The target is a JAB-like toxin 1 domain-containing protein from Chryseobacterium: MILFLYNGKELNYFHFLAVNTNKEWNYSKLFKDGIFGDTTLYLITSQHRIGDVTTHGIPENYAKNGYTWLETGHSHPFGFLMKESGYFSTNWPSGFNSSGTIKPGDGDRKTFENNKAIMPEKAWIFLPTQQNPNIIYYNDKKFWFPNQNKENVHQ

The starting design is a 93-residue minibinder: MEEKKIELTPRFLNIVMGSKGKDGSPIPPEDIIEAYLNGDEEKLKEIREKYPNPSDEEAEKAFKRAVKVYGLESEEDIEDLREIQNAFLRLNR

Predicted structure:
């Protein structure tokens, strides 16, 4: 299911859905200069099943068609993969080891790498079951927690 | 297979929850969510009084109607709608 929002509070809707459902959600913000004015798109999409691409290619398609992808992130709810992997996969992006080194295969890192030409400089993961940290940043080469990190202070 | 576009508007919540405010006003999803995320208990109390939850029977009828109105066909889309409805119902309990 795809939700398009337009009232400037779309990140709040994402947080609400991520906290109150057992699904992965993607948040994407895109922008395009227009002939009749600028357009900002806010896209919130659900992962239908564990392992599916949460964006369903939709923000990617907009970014390939004249939109600038300003921001993207998704939620990592409690999931089956964490139990089987023995890693804290819900606490950092898939495609990395806990040390921060690259782990071969499909996942968040590889998806970023494959779309690097259209991606923002970083993406984020929201951790709805965790309070400190509850945000992780990543790109195709590394992941990191917020600096001294105002989000950690606010928890 | 086709992605369904749903906007989170007062109309969406009126359809999914099967209710409106006691004065007939639409349910304000942005205000409910903001109050919840900020822990604004006075605002949440005001919202609960103005927009009481439907009965279980009414909620189920509203859910089935919403599935038809938005043309949801896949089990995954229908499941997503159910989880969204349940999330809003829990706010008012």
């Amino acid at each position: 299911m795809i939700l398009f929002l337009y009232n400037g509070k779309e990140l709040n809707y994402f947080h609400f859905l991520a906290v109150n459902t057992n699904k992965e959600w993607n948040y994407s913000k895109l922008f395009k200069d227009g002939i009749f004015g600028d357009t900002t798109l806010y896209l919130i999409t659900s992962q239908h099943r564990i392992g599916d691409v949460t964006t369903h290619g939709i923000p990617e398609n907009y970014a390939k068609n004249g939109y600038t992808w300003l921001e993207t992130g998704h939620s990592h709810p409690f999931g089956f993969l964490m139990k089987e992997s023995g890693y804290f996969s819900t606490n950092w992006p898939s495609g990395f080891n806990s040390s921060g080194t690259i782990k071969p295969g499909d996942g968040d890192r590889k998806t970023f790498e494959n779309n690097k030409a259209i991606m923002p400089e970083k993406a984020w993961i929201f951790l709805p079951t965790q309070q400190n940290p509850n945000i992780i940043y990543y790109n195709d080469k590394k992941f990191w927690f917020p600096n001294q990190n105002k989000e950690n202070v606010h928890q | 297979m086709e992605e369904k576009k749903i906007e989170l508007t007062p109309r969406f919540l009126n359809i999914v929850m099967g209710s409106k405010g006691k004065d007939g006003s639409p349910i304000p999803p942005e205000d409910i969510i903001e109050a919840y995320l900020n822990g604004d208990e006075e605002k949440l109390k005001e919202i609960r009084e103005k927009y009481p939850n439907p009965s279980d029977e009414e909620a189920e009828k509203a859910f089935k109607r919403a599935v038809k109105v938005y043309g949801l066909e896949s089990e995954e889309d229908i499941e997503d709608l159910r989880e969204i409805q349940n999330a809003f119902l829990r706010l008012n309990r």

The site on the target combines an N-terminal stretch, Met1 to Tyr6, a helical face bearing Tyr13 and Phe16, and a polar patch around Lys23, Ser46 and His48. The binder lays a short strand along the first, sets its second and fifth helices against the face, and reaches the patch with the fifth. All structures and binding effects here are predictions from modelled interfaces, not measurements.

What happens with glutamate in place of the binder's Ile6 and arginine in place of its Glu30? Predicted affinity is lower. Ile6 packs on the target's Met1 and Leu3 and pairs its backbone with Ile2 and Phe4, while Glu30 hydrogen-bonds to the target's Tyr13. The mutant cannot be placed reliably, and either replacement could be responsible. The starting design remains the incumbent, the best so far, on which each mutant is built.

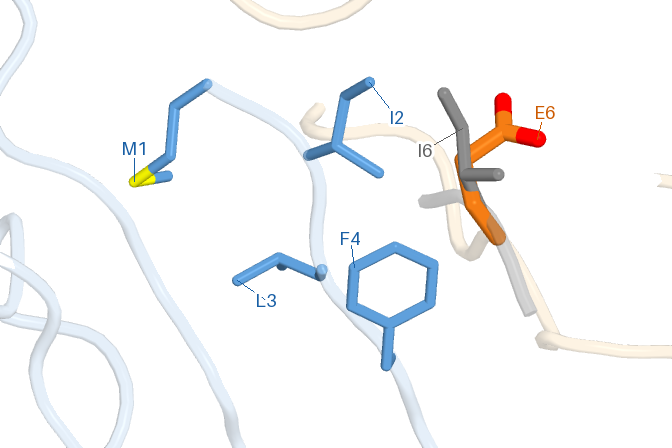
Glutamate in place of Ile6 beside target Met1 to Phe4, with the old side chain gray, the new one orange and the target's residues blue. Throughout, dashed lines are the polar contacts of just the one model drawn; the description keeps to bonds found in a majority of the models.

How about tyrosine in place of Glu83, in the binder's fifth helix? This is a better predicted binder, and becomes the incumbent. Both side chains rest on the target's Thr21 and Lys23, but a ring may cover their nonpolar parts more fully. Elsewhere, binder Tyr36 gains packing on target Val19 and Asp80 a hydrogen bond to His48, while Glu79 loses its salt bridge to Lys23.

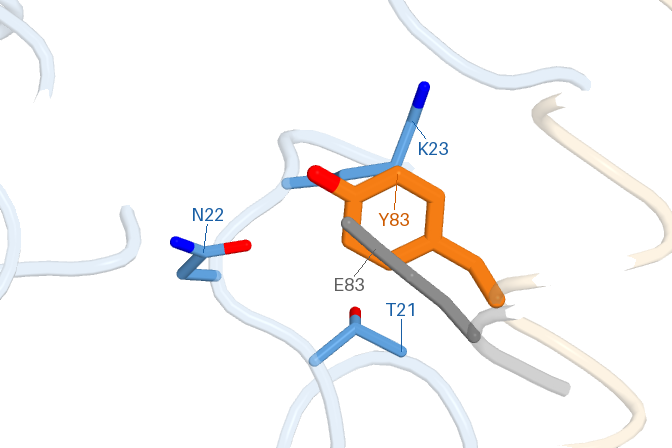
Tyrosine in place of Glu83, with target Thr21, Asn22 and Lys23.

Does aspartate in place of the binder's loop residue Pro28 matter? Predicted binding is improved, and the replacement is kept. Neither residue makes lasting contact with the target, so the contacts do not explain the gain.

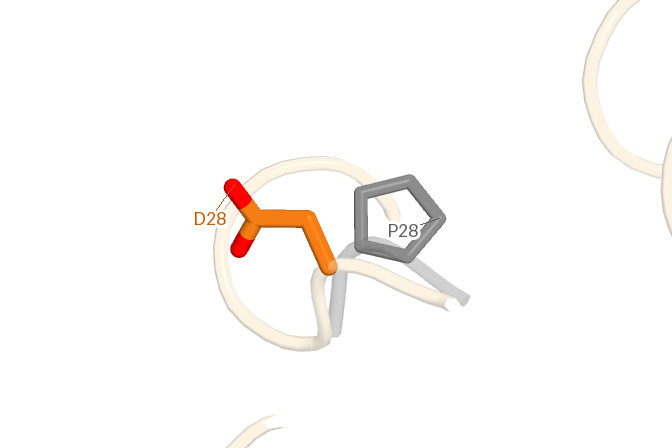
Aspartate in place of Pro28, with no target residue close enough to draw.

What of leucine in place of the binder's own Met1, with glutamine in place of Glu76? The pair is predicted to diminish binding sharply and is dropped. Leucine grazes the target's Asn61 and Tyr62, where methionine had no settled contact. Gln76 still packs on target His48 but lacks glutamate's salt bridge to Arg49. Binder Tyr83 also loses a hydrogen bond to Asn22, and Ile84 its packing on Trp25. The missing charge is a plausible cause, though it is not tested alone.

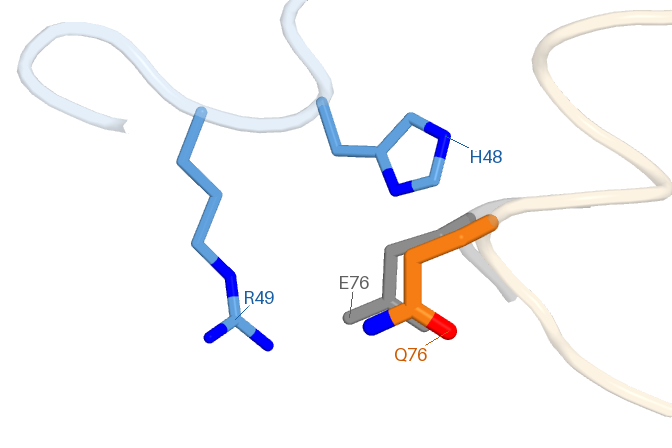
Glutamine in place of Glu76, with target His48 and Arg49.

And methionine in place of Glu3, with arginine in place of Tyr36? Predicted affinity is higher, so both enter the incumbent. Binder position 3 shifts from the target's Ile2 and Ile58 to its Met1, a natural partner for a nonpolar chain. Arg36, in the second helix, keeps tyrosine's packing on target Phe16 but gives up Val19 and Asn20, including a hydrogen bond to the latter. Neither replacement can be credited separately.

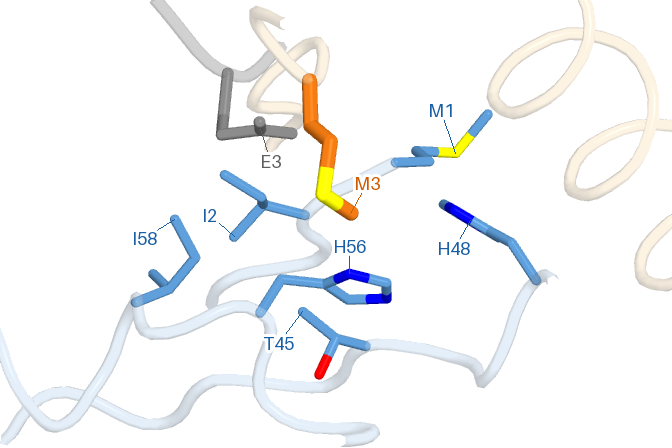
Methionine in place of Glu3, with target Met1, Ile2, Thr45, His48, His56 and Ile58.

What does glutamate in place of Ile6 do on its own? It makes a far poorer predicted binder, with no dependable placement, and is set aside. In the incumbent, this strand residue only brushes the target's Ile2, Leu3 and Phe4. Even so, a charge may be costly among those nonpolar neighbours, and glutamate favors a strand less than isoleucine does.

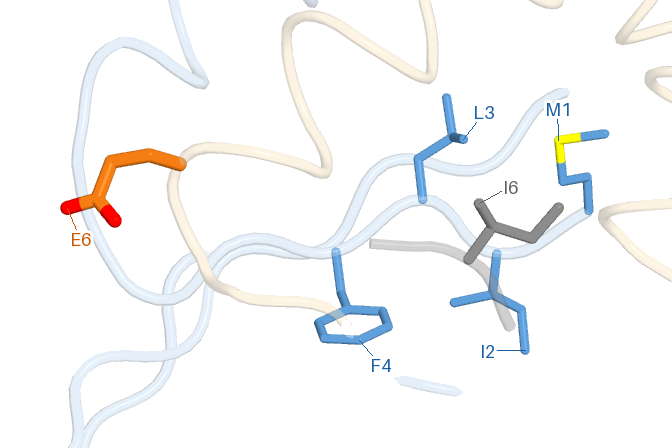
Glutamate in place of Ile6, laid onto the earlier design's pose beside target Met1 to Phe4.

Suppose we put glutamate in place of Lys5 and valine in place of Ala87? Predicted binding is greatly reduced, and the incumbent stands. Lys5, in the binder's strand, has no stable partner, whereas Ala87 packs on the target's Phe16 and Asn20. Branched valine might crowd that spot or strain the helix, but the mutant's position is too uncertain to tell, and the glutamate could equally be at fault.

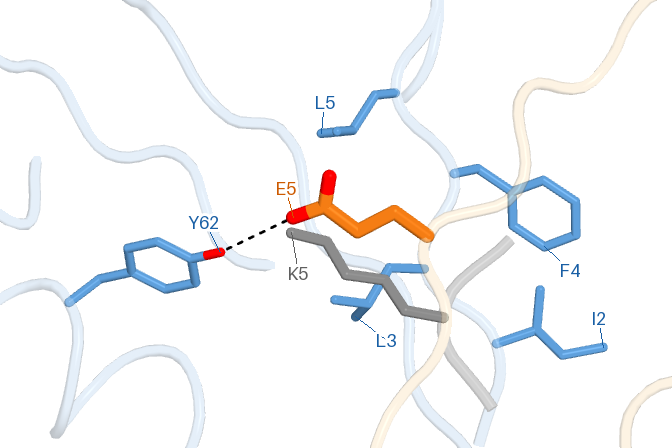
Glutamate in place of Lys5, with target Ile2 to Leu5 and Tyr62.

What follows from alanine in place of both Leu8 and Leu81? Predicted affinity is much lower, so both leucines stay. Leu8, just past the binder's strand, packs on the target's Tyr13; Leu81, in the fifth helix, has no consistent target contact at this stage. No clear binding arrangement emerges, perhaps because trimming them leaves gaps at the interface or within the binder.

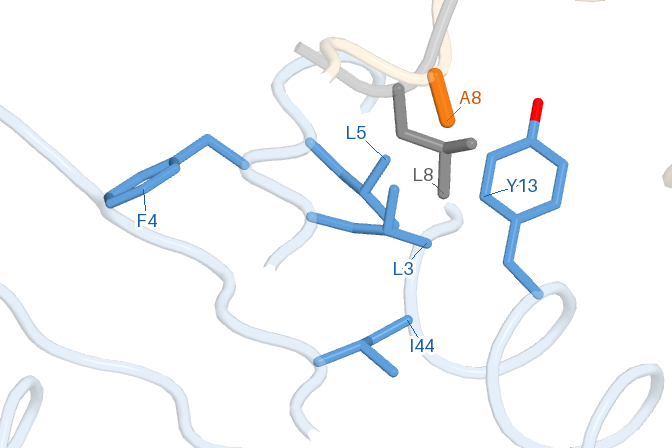
Alanine in place of Leu8, with target Leu3, Phe4, Leu5, Tyr13 and Ile44.

How does tryptophan in place of Lys4 fare? It is predicted to diminish binding severely and is discarded. The lysine, just before the binder's strand, lightly touches the target's Met1 and Ile2. The mutant has no trustworthy placement; possibly a bulky ring disturbs the way the two chains line up.

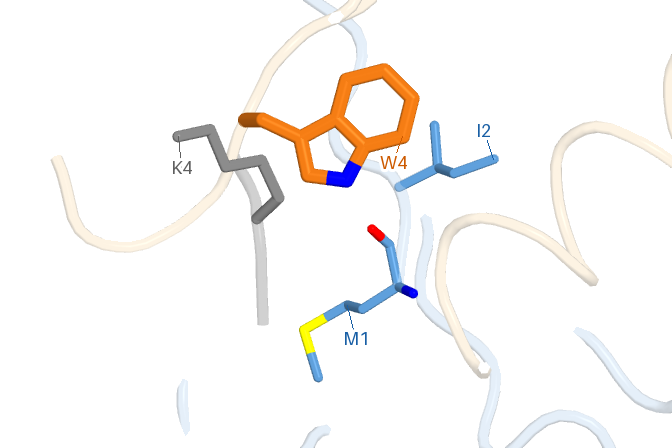
Tryptophan in place of Lys4, with target Met1 and Ile2.

What about isoleucine in place of Leu8, with leucine in place of Ile84? The mutant is a much poorer predicted binder and goes no further. Leu8 meets the target's Tyr13, and Ile84 skims its Leu17 and Trp25, but the mutant's contacts cannot be established. Both replacements preserve size and nonpolar character, which suggests that branching matters in at least one position.

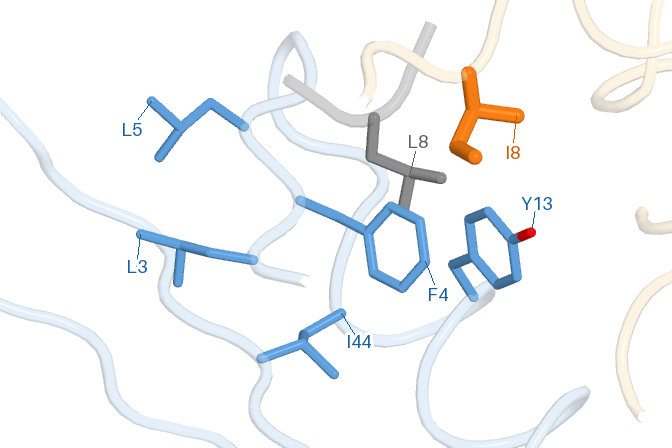
Isoleucine in place of Leu8, with target Leu3, Phe4, Leu5, Tyr13 and Ile44.

And methionine in place of Ile33, in the binder's second helix? Predicted affinity is far lower, and isoleucine stays. Methionine keeps the target's Tyr13 and Phe16 but exchanges Asn12 for Tyr6, while binder Ile6 gains packing on Phe4 and Glu30 on Lys9. These contacts hardly explain so large a drop, though compact isoleucine may fit the aromatic face more snugly than a flexible chain.

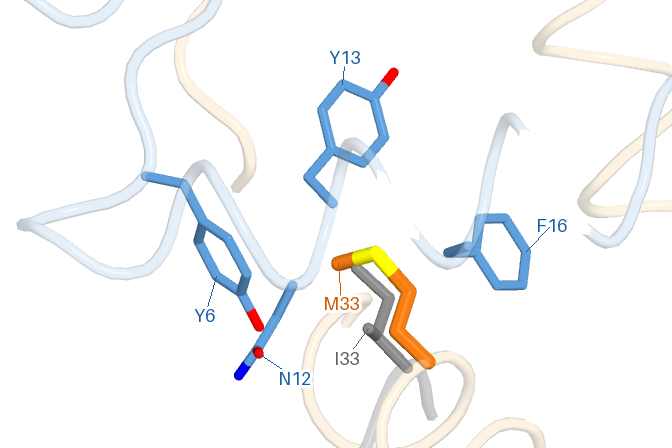
Methionine in place of Ile33, with target Tyr6, Asn12, Tyr13 and Phe16.

What comes of tyrosine in place of Ile6? Predicted binding is heavily reduced, leaving the incumbent unchanged. Isoleucine's light contact with the target's Ile2, Leu3 and Phe4 gives way to an unresolved arrangement. Since uncharged tyrosine loses as glutamate does, the position seems to need a compact nonpolar shape.

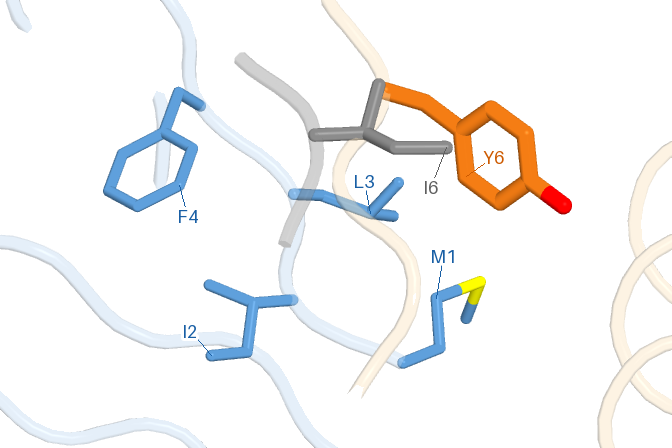
Tyrosine in place of Ile6, with target Met1 to Phe4.

What is the effect of methionine in place of Asp80? This is a far poorer predicted binder, and the aspartate is retained. From the binder's fifth helix, Asp80 forms a salt bridge with the target's Lys23 and hydrogen bonds with Ser46 and His48. Methionine cannot reproduce that network, which probably explains why the mutant finds no convincing position.

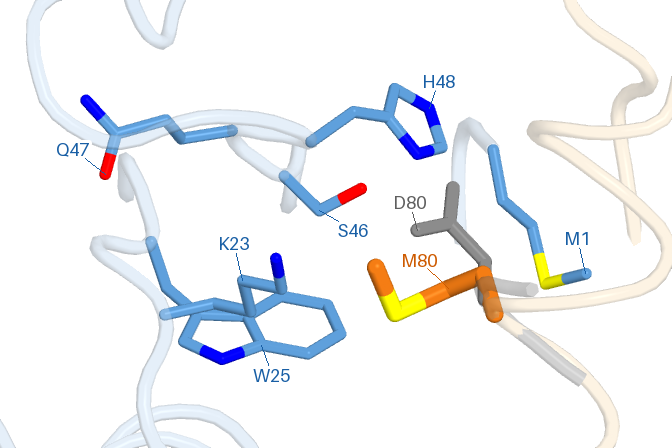
Methionine in place of Asp80, with target Met1, Lys23, Trp25, Ser46, Gln47 and His48.

And phenylalanine in place of Asp77, a turn earlier in that helix? Predicted affinity is again much lower, and the replacement is dropped. Asp77 packs on the target's Met1 and hydrogen-bonds to its backbone. The mutant's placement is uncertain, but a phenyl ring cannot make that bond and may be too large for the space.

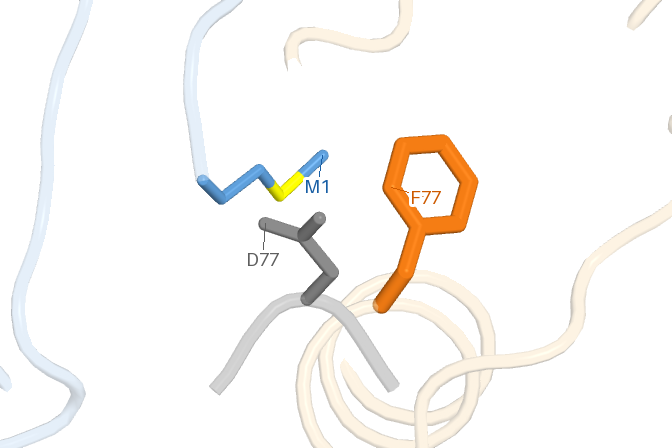
Phenylalanine in place of Asp77, with target Met1.

What do we get from methionine in place of Lys5 and phenylalanine in place of Tyr51? The pair is predicted to boost binding, and both are carried forward. Where lysine had no regular partner, the binder's Met5 packs on the target's Ile2, Phe4 and Tyr62, a surface suited to a nonpolar chain. Loop position 51 has no sustained target contact with either ring. Methionine offers the visible explanation, although its share is not isolated.

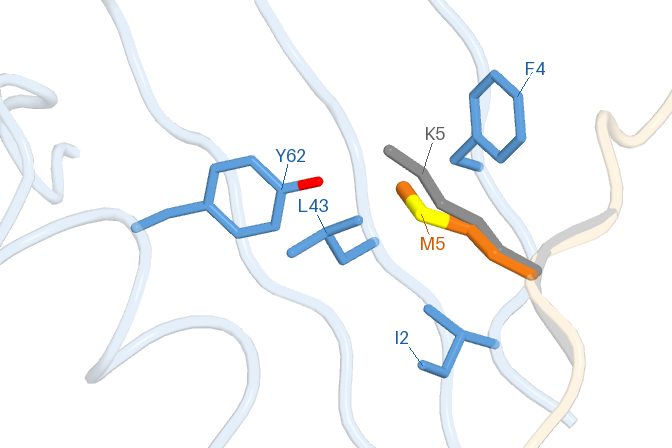
Methionine in place of Lys5, with target Ile2, Phe4, Leu43 and Tyr62.

How about tyrosine in place of Lys4, with alanine in place of Glu75? Predicted binding is greatly reduced, and neither is kept. Lys4 now makes a backbone hydrogen bond with the target's Ile2, whereas Tyr4 merely grazes Met1 to Leu3. Ala75 loses glutamate's faint contact with target Arg49. Binder Met3 lets go of His48 and His56, and Met5 of Ile2, although Ala87 gains Phe16 and Phe88 gains Tyr13. As with tryptophan, a ring at position 4 may unsettle the strand, but the alanine could contribute too.

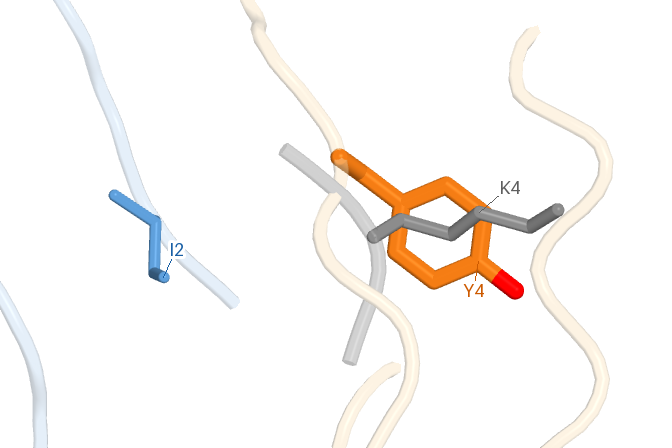
Tyrosine in place of Lys4, with target Ile2.

The best design overall carries Met3, Met5, Asp28, Arg36, Phe51 and Tyr83. It has a confidently modelled interface and far higher predicted affinity than the start: MEMKMIELTPRFLNIVMGSKGKDGSPIDPEDIIEARLNGDEEKLKEIREKFPNPSDEEAEKAFKRAVKVYGLESEEDIEDLRYIQNAFLRLNR

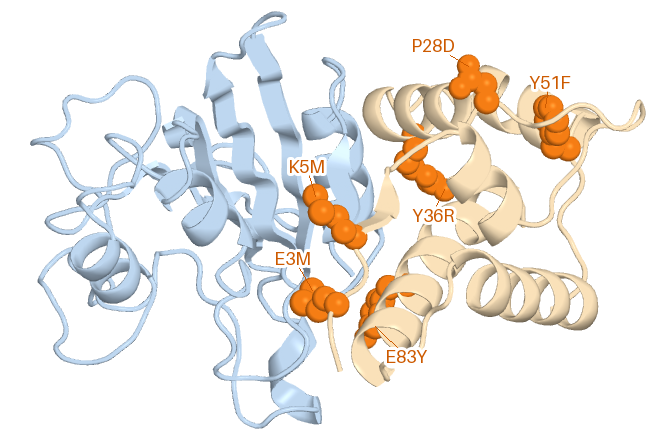
The whole final complex, with the target pale blue, the binder pale orange and the side chains that differ from the start as orange spheres.

So what does this target want from a binder? The predictions favor a strand whose backbone pairs with the target's Ile2 and Phe4, with lysine retained at binder position 4 and compact isoleucine at 6. Methionines at 3 and 5 and leucine at 8 supply nonpolar packing, though each is tested only alongside another replacement. On the target's helical face, the predictions favor isoleucine at binder position 33, against Tyr13 and Phe16, with Phe88 and Leu91 also covering Phe16. Tyrosine at 83 suits the target's Thr21 and Lys23.

Toward the polar patch, they favor acids: binder Asp77 for the backbone of target Met1, Asp80 for Lys23, Ser46 and His48, and probably Glu76 for Arg49. Aspartate at 28 is favored too, for reasons the contacts leave open. The changes to avoid are rings at binder positions 4 and 6, glutamate at 6, methionine at 33, and nonpolar replacements for Asp77 or Asp80.